Biochemist: Our target is a DUF5615 domain-containing protein from Bacteroidota, possibly one domain of a longer chain. The binder is a 66-residue minibinder. Here are the two starting sequences.
Target: MKFIADEGVDGTLVKLLRNAGHDVIYFAETDRSTDDAVILEIANSENRILITRDLDFGELVWRMKMVHTGIILVRAEELSSVTRSKLVAEFIAANQDLLANHFIVIQPGAARIRKMQA
Starting binder: MKELKLRLKDFGISEEKLEKILEEMKENEPEIVLIRKIGNTTYFLHLVLDENGEVELKSIKSIKSQ

Backbone model:
């Protein structure tokens, strides 16, 4: 699947996803002066699911319908970077059919699934 | 409902916790995936509210941790 991750997403997660064969654009590897508008433009123009750890950004994008693809908000700050990354990678691997057109909030014990309005 | 409670007990989810989850689903999210790690296997329990407002276990998926 195709993803775009903002600079706050764990590098370990991006590595796991690429190793699983996913196409991931990771903004930590780009010019750090690039703003959120560029991330959203790429997500929409290339049909990439947005991954973020920023609650305010994730909820704003969902509420204002700023992407048409899908959003994964990672909310597992109590876990180590490695453990959090494995959790998200495993969720994606087992639940790829849930990702498109959904806003998914992943927590250590649960993922909350919300349909995005058409 | 009794069948769902028994099934989730096998994954270490108490009746009290399940009832709290069901209340949250009725108020906010009609769809949730519970995540349970048992040994080297991670289980994903997909719960949905049906059209009658009752909760169904739609699927159980698993993946082995490395």
């Amino acid at each position: 699947m195709k993803f775009i991750a903002d600079e706050g997403v764990d590098g370990t997660l991006v590595k796991l996803l690429r190793n699983a064969g996913h196409d991931v654009i990771y903004f930590a590897e780009t010019d750090r002066s690039t703003d959120d508008a560029v991330i959203l433009e790429i997500a929409n123009s290339e049909n990439r699911i947005l991954i973020t750890r920023d609650l305010d950004f994730g909820e704003l994008v969902w509420r204002m319908k700023m992407v048409h693809t899908g959003i994964i908000l990672v909310r597992a700050e109590e876990l180590s970077s490695v453990t959090r990354s494995k959790l998200v990678a495993e969720f994606i691997a087992a639940n790829q059919d849930l990702l498109a057109n959904h806003f998914i909030v992943i927590q250590p014990g649960a993922a909350r699934i919300r349909k995005m309005q058409a | 409902m009794k069948e769902l409670k028994l099934r989730l007990k096998d994954f270490g989810i108490s009746e009290e916790k399940l009832e709290k989850i069901l209340e949250e689903m009725k108020e906010n999210e009609p769809e949730i995936v519970l995540i349970r790690k048992i040994g080297n296997t991670t289980y994903f329990l997909h719960l949905v509210l049906d059209e009658n407002g009752e909760v169904e276990l739609k699927s159980i998926k698993s993946i082995k941790s490395q």
How does the starting design sit on the target?

Structural biologist: One caution first: every structure and outcome we discuss comes from a prediction model, and no experiment has tested any of it. In the model, the binder's first strand lies along the target's 109–114 stretch, with backbone hydrogen bonds from E31 to I113, V33 to A111 and I35 to G109. The side chains of V33 and I35 reach target helix residues F91 and L87. On the second strand, F44 rests against E90, F91 and A94. Around that greasy middle are charged pairs: binder E24 with target R112, E29 with R114, and K61 with D97.

Biochemist: The first round combines E29N, E31Y, T42R and F44H. E29 contacts R112 and pairs with R114, E31 lies against I113, T42 hydrogen-bonds to E90, and F44 covers E90, F91 and A94. Would these mutations leave the binder binding the target any differently from the baseline?

Structural biologist: No, the predicted binding is essentially no different, so the starting design remains the baseline. N29 keeps only R112, while Y31 touches L98 as well as I113. R42 forms a salt bridge with E90, and H44 stays on F91 and hydrogen-bonds to N95. The new charge pair at E90 may offset the one lost at R114.

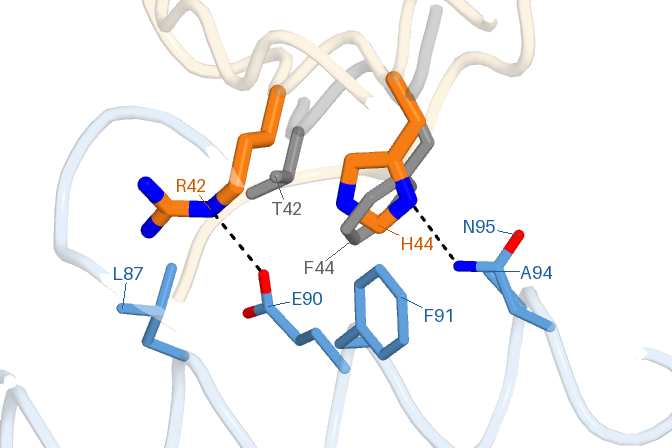
Close-up of F44H and T42R, with old side chains gray, new ones orange, and target residues L87, E90, F91, A94 and N95 blue. Here and below, any dashes link polar atoms that lie close in one sampled model; some don't hold up in repeat predictions, and the text doesn't count them.

Biochemist: Next, F11Y and K61R. F11 is in a loop with no steady target contact, and K61 on the third strand forms a salt bridge with D97. If both were adopted, would they be worth keeping for binding?

Structural biologist: Not especially; predicted binding barely changes, and the baseline stays. Y11 still makes no steady contact. R61 keeps the D97 salt bridge and adds a hydrogen bond to the backbone of A94. Both side chains are positive, which probably explains why the swap is so mild.

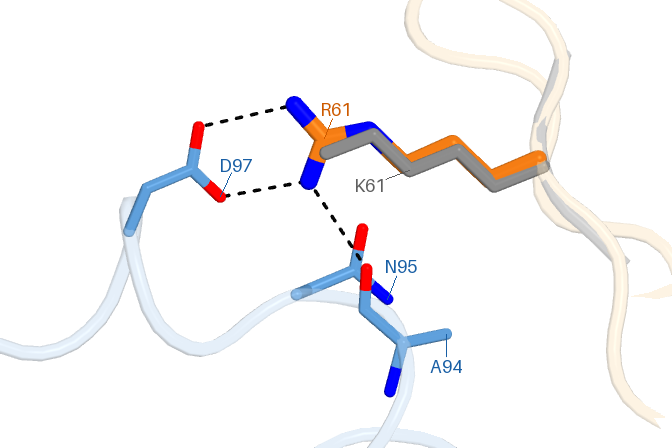
Close-up of K61R beside target residues A94, N95 and D97.

Biochemist: Now E31F, V33L, K37N and F44T, all on the baseline. E31 and V33 are on the first strand, V33 against F91 and I113. K37 only grazes E90, and F44 covers E90, F91 and A94. What is the effect on affinity?

Structural biologist: Predicted affinity decreases by a large margin, so this set is dropped. The model no longer places the binder with any confidence, so the new contacts can't be read. One plausible factor is T44, which is smaller and more polar than phenylalanine, but four changes came together and none can be singled out.

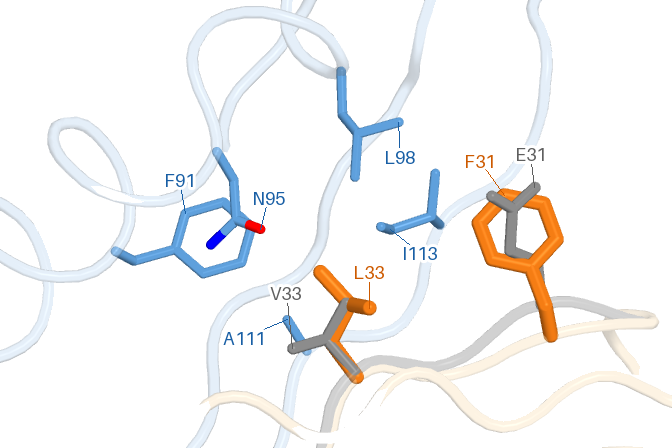
Close-up of V33L and E31F near target residues F91, N95, L98, A111 and I113.

Biochemist: The next round is I32K with V33R. I32 rests on A110 and R112, and V33 on F91 and I113. Would the binder hold the target any differently from the baseline?

Structural biologist: Yes, far more weakly, by prediction, and the baseline is unchanged. K32 keeps A110 but loses R112. R33 reaches N95, L98 and I113 and keeps its backbone bond to A111, yet F91 is no longer covered. The salt bridge between binder E24 and target R112 also disappears. Putting two positive charges where greasy side chains sat is a likely cause.

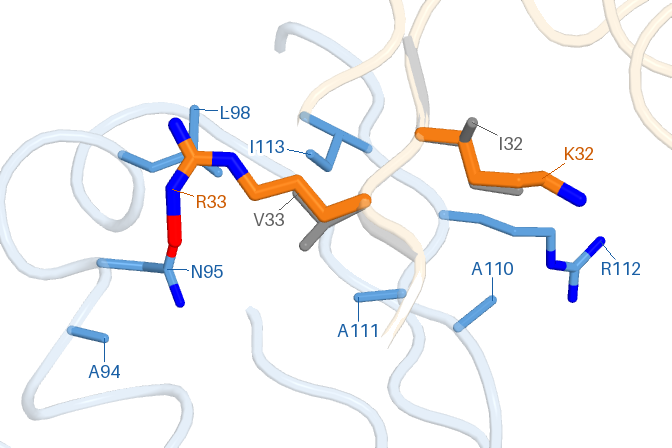
Close-up of V33R and I32K near target residues A94, N95, L98, A110, A111, R112 and I113.

Biochemist: Then E29K, E31D, F44Y and K61G. E29 pairs with R114, E31 touches I113, F44 covers E90, F91 and A94, and K61 pairs with D97. Would this set be worth keeping?

Structural biologist: No, binding is predicted to decline with it, so the baseline holds. K29 and G61 make no steady contact. D31 keeps only its backbone bond to I113, and Y44 stays on F91 and A94 but leaves E90. Losing the charge pairs at both R114 and D97 probably contributes, though the mutations can't be separated.

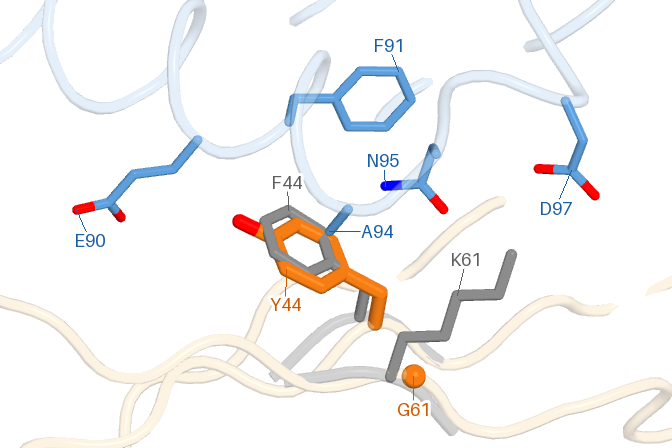
Close-up of F44Y and K61G near target residues E90, F91, A94, N95 and D97.

Biochemist: The next set is S14T, E29Q, E31Q and I35P. S14 touches nothing on the target, E29 and E31 are as before, and I35 covers L87, G109 and A110 while its backbone bonds to G109. What happens to affinity?

Structural biologist: It drops sharply in the prediction, and the set is not carried forward. Q31 keeps its contacts, T14 still has none, and Q29 loses its own. P35 touches only G109, without the backbone bond. Proline has no backbone NH to donate and suits a strand poorly, so I35P is the leading suspect, though not an isolated one.

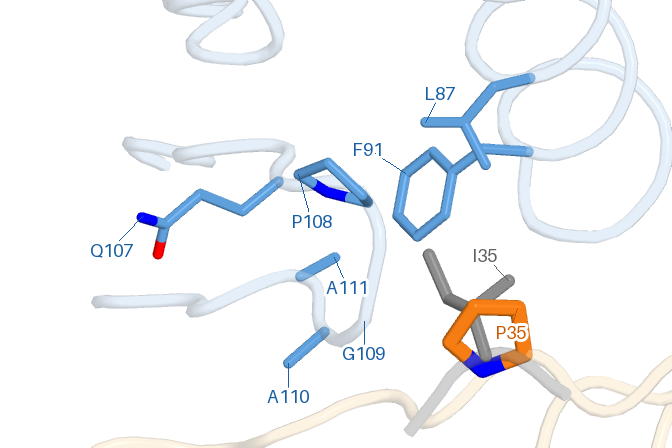
Close-up of I35P near target residues L87, F91, Q107, P108, G109, A110 and A111.

Biochemist: Now I32F, V33S, I35E and F44V, which alter all the main greasy positions at once. I32 sits on A110 and R112, V33 on F91 and I113, I35 on L87, G109 and A110, and F44 on E90, F91 and A94. Does the binder bind any differently from the baseline?

Structural biologist: Yes, it is modelled as binding far more weakly, and the baseline stays put. The binder has no trustworthy placement, so there are no new contacts to describe. Serine and glutamate are both polar replacements for greasy residues, which may be part of the reason.

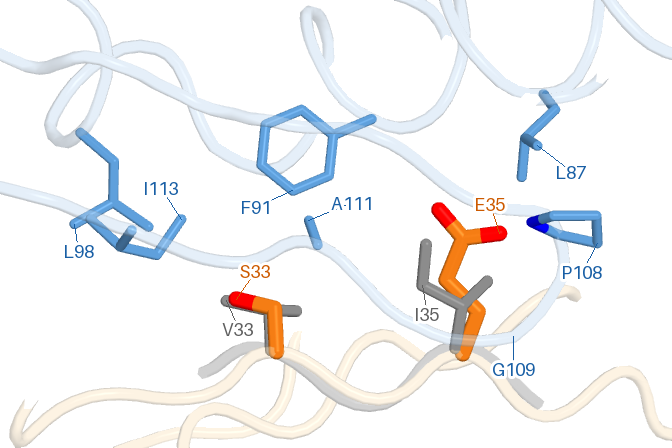
Close-up of I35E and V33S, with the variant laid onto the earlier design's pose, near target residues L87, F91, L98, P108, G109, A111 and I113.

Biochemist: Another first-strand set: E31I, V33P, L34R and I35Q. E31, V33 and I35 all make backbone bonds to the target, and L34 only brushes G109 and A110. Should it be kept?

Structural biologist: No, predicted binding declines severely, so the baseline is still the starting design. Again the model can't settle on a placement. P33 can't donate a backbone hydrogen bond, which is a reasonable suspicion in a strand that pairs with the target, but the other three changes could matter too.

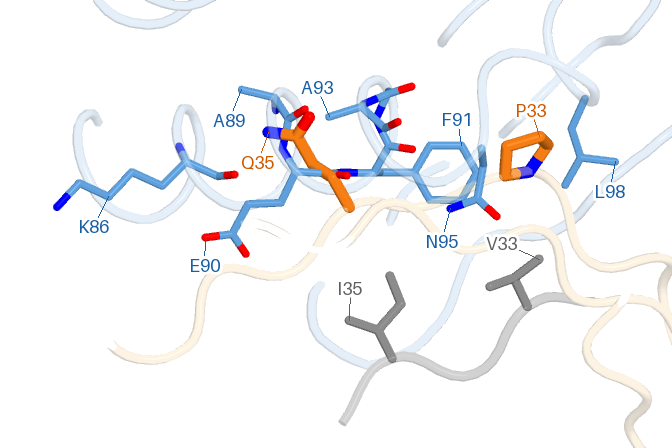
Close-up of I35Q and V33P, with the variant laid onto the earlier design's pose, near target residues K86, A89, E90, F91, I92, A93, N95 and L98.

Biochemist: This round pairs I13V with P30I. Both positions are in loops, and neither residue has a steady target contact. What is the effect on affinity?

Structural biologist: Predicted affinity increases, so this design becomes the new baseline. I30 now lies against R112 and R114, while V13 still touches nothing. E29 gives up its contacts with those two arginines, and E24 keeps its salt bridge to R112 and packs there too. The likely gain is greasy surface from I30 over the arginine side chains, though I13V came along with it.

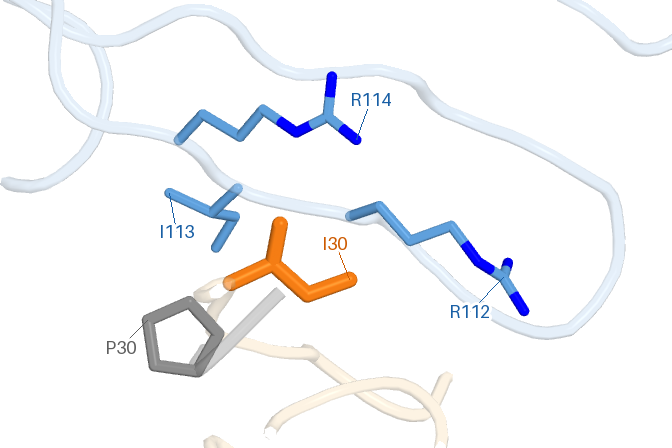
Close-up of P30I near target residues R112, I113 and R114.

Biochemist: On that new baseline, we try E31K and V33L. E31 now holds I113 only through the backbone, and V33 covers F91 and I113. Any difference in binding?

Structural biologist: Yes, weaker binding is predicted, and the baseline with I30 stays. K31 packs on I113, and L33 reaches L98 as well as F91 and I113. Both backbone bonds survive. The contacts look at least as full as before, so they don't explain the decline.

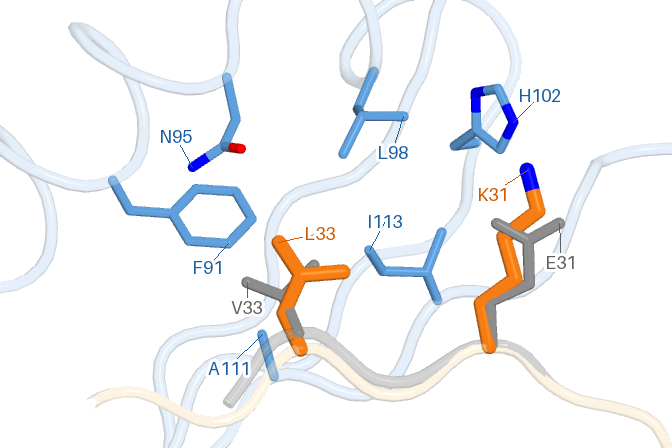
Close-up of V33L and E31K near target residues F91, N95, L98, H102, A111 and I113.

Biochemist: Next, L34M and I35Q. L34 only brushes G109 and A110, while I35 covers L87, G109 and A110. Would the pair be worth adopting?

Structural biologist: No, binding is expected to decline, so the baseline is unchanged. M34 sits much as L34 did. Q35 keeps G109 and its backbone bond but loses L87 and A110. A polar side chain in a greasy spot is the likelier problem, given how little changes at 34.

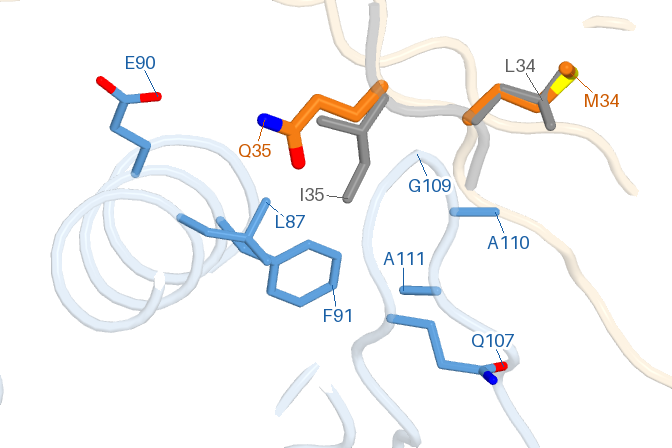
Close-up of I35Q and L34M near target residues L87, E90, F91, Q107, G109, A110 and A111.

Biochemist: Now E24W, I32A, I35L and S65R. E24 packs on R112 and pairs with it, I32 brushes A110, A111 and R112, I35 is as before, and S65 hydrogen-bonds to E90. How does affinity respond?

Structural biologist: It falls a long way in the prediction, and the set is discarded. L35 keeps every contact I35 had, and R65 gains a salt bridge with E90. W24 still packs on R112 but can't pair with its charge, and A32 has only faint contacts. The lost charge pair may matter, but the round doesn't isolate it.

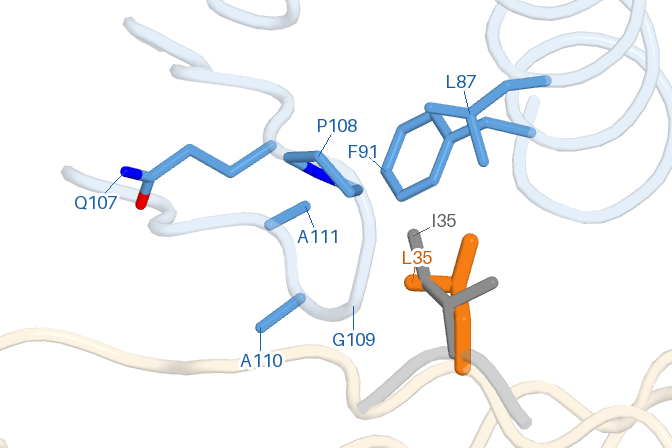
Close-up of I35L near target residues L87, F91, Q107, P108, G109, A110 and A111.

Biochemist: F44R and I63P come next. F44 covers E90, F91 and A94, and I63 on the third strand packs on E90. Is binding any different from the baseline?

Structural biologist: Yes, much weaker by prediction, so the baseline remains. R44 forms a salt bridge with E90 but leaves F91 and A94, and P63 touches nothing steadily. I35 also loses L87, and K61 loses D97. A charge gained at E90 apparently doesn't make up for the greasy contact lost, although I63P may share the blame.

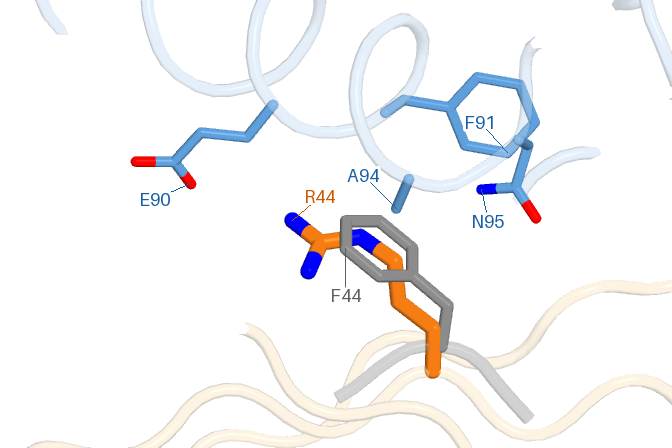
Close-up of F44R near target residues E90, F91, A94 and N95.

Biochemist: Then T42I with K61R. T42 hydrogen-bonds to E90, and K61 pairs with D97. Would you keep them?

Structural biologist: Not especially; predicted binding barely moves, and the baseline stays. I42 packs on E90 in place of the hydrogen bond, and R61 keeps D97 while adding the backbone of A94. That T42 hydrogen bond seems replaceable.

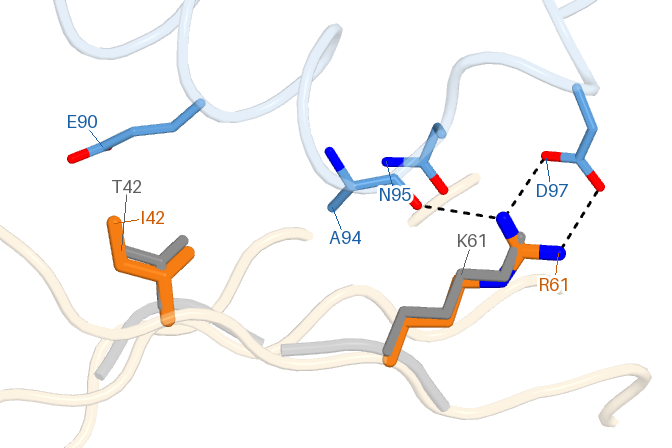
Close-up of K61R and T42I near target residues E90, A94, N95 and D97.

Biochemist: The next set is K5Y, K17Y, L34I and K61R. K5 and K17 are on the helices without steady target contact, L34 brushes G109 and A110, and K61 pairs with D97. What is the effect on affinity?

Structural biologist: Predicted affinity increases, and all four mutations join the baseline. R61 holds D97, the backbone of A94 and now N95. Y17 just reaches G109 and A110, I34 sits like L34, and Y5 touches nothing. K61R made little difference in its two earlier rounds, so it probably isn't the whole story, and the contacts don't show what is.

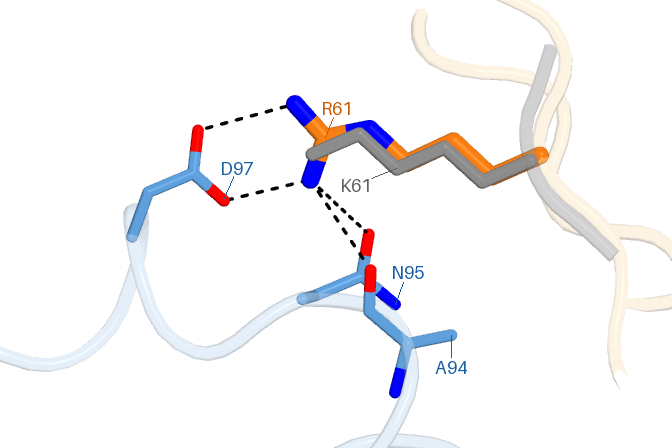
Close-up of K61R near target residues A94, N95 and D97.

Biochemist: On this newer baseline, V33A and R61P. V33 packs on F91 and bonds to A111 through its backbone, and R61 has the contacts you just listed. Does binding differ?

Structural biologist: No, essentially no difference is predicted, so the baseline is kept as it is. A33 keeps the backbone bond but not F91, and P61 packs on A94 without the salt bridge. K37 now pairs with E90, which may compensate for the lost charge contact.

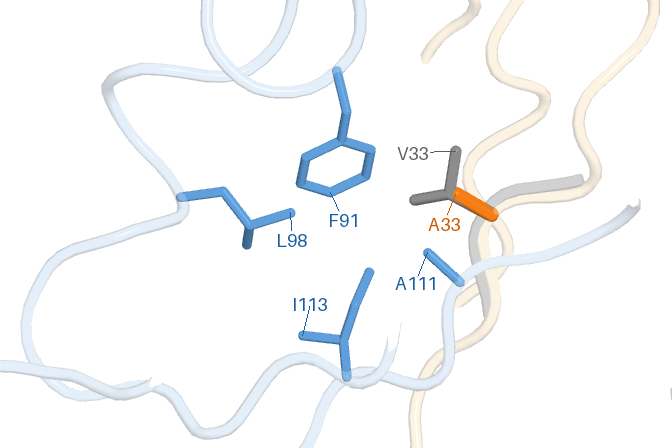
Close-up of V33A near target residues F91, L98, A111 and I113.

Biochemist: Now E31F, I35E, F44W and R61E. E31 bonds to I113 through its backbone, I35 covers L87, G109 and A110, F44 covers E90, F91 and A94, and R61 pairs with D97. Worth keeping?

Structural biologist: No, binding is predicted to decline steeply, and the baseline stands. W44 keeps all of F44's contacts, and F31 packs on I113 and K115. E35 loses L87 and A110 and sits close to E90, while E61 barely touches A94 and N95. Like charges at E35 and E90 should repel, a probable part of the loss.

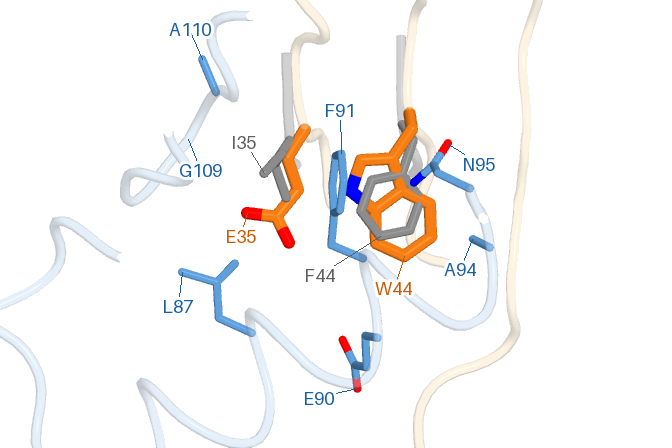
Close-up of I35E and F44W near target residues L87, E90, F91, A94, N95, G109 and A110.

Biochemist: R36Y and F44V follow. The R36 side chain hydrogen-bonds to the backbone of G109, and F44 covers E90, F91 and A94. How does affinity change?

Structural biologist: It decreases greatly in the model, so neither is adopted. Y36 has no steady contact, and V44 only grazes A94 and N95. I35 shifts onto F91 and leaves G109 and A110, and R61 loses D97. Valine is smaller than phenylalanine and not aromatic, which probably leaves F91 poorly covered.

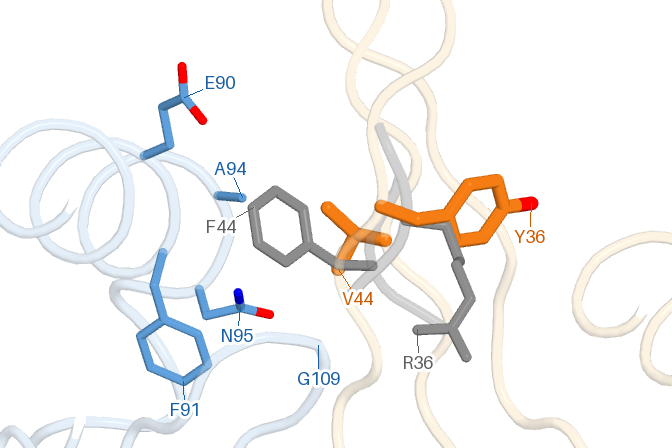
Close-up of F44V and R36Y near target residues E90, F91, A94, N95 and G109.

Biochemist: Finally, E24Y, E31L, I35L and Q66D. E24 pairs with R112, E31 and I35 are as before, and Q66 brushes K86. Is the binder any different from the baseline?

Structural biologist: Yes, far weaker, according to the prediction, and the baseline is not replaced. L35 again keeps all of I35's contacts, and L31 adds packing on I113. Y24 packs on R112 and hydrogen-bonds to it, but has no negative charge to pair with it. That loss may contribute; the contacts don't settle it.

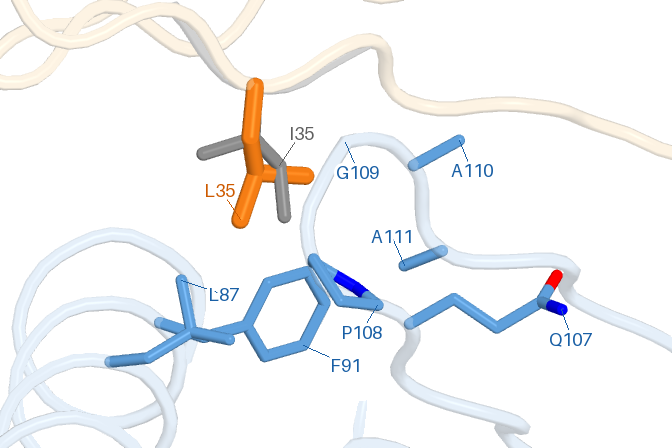
Close-up of I35L near target residues L87, F91, Q107, P108, G109, A110 and A111.

Biochemist: So which design comes out on top, and what does it carry?

Structural biologist: The best is the baseline from the K5Y, K17Y, L34I and K61R round, which also carries I13V and P30I. It is predicted to bind far better than the starting design, with a confidently modelled interface.
Final binder: MKELYLRLKDFGVSEEYLEKILEEMKENEIEIVIIRKIGNTTYFLHLVLDENGEVELKSIRSIKSQ

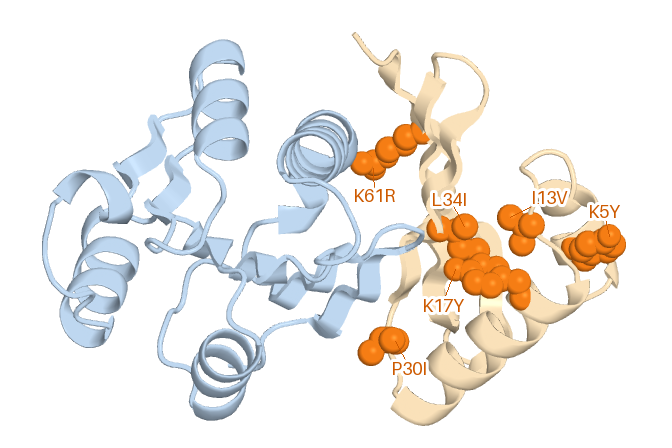
The whole final complex, with the target pale blue, the binder pale orange, and side chains that differ from the start shown as orange spheres.

Biochemist: What does this target want from a binder?

Structural biologist: The predictions favor a first strand that pairs with G109, A111 and I113, so avoid proline there. At 35, keep isoleucine against L87, G109 and A110: proline, glutamine and glutamate all came with losses, and so did leucine, despite matching contacts. At 44, favor a large aromatic against F91 and A94. Threonine, valine and arginine all appeared in far weaker designs, histidine in one that held level, and tyrosine and tryptophan in weaker sets that don't isolate them. Position 33 tolerates alanine in one pairing, but arginine, serine and proline there came with large losses.

At the edges, a greasy residue at 30 over R112 and R114 looks useful, and a negative charge at 24 facing R112 seems worth keeping. A positive residue at 61 suits D97, though the proline round suggests it isn't essential. Position 42 is forgiving. Most of these mutations were tested in groups, so treat each lesson as a lead to test one change at a time.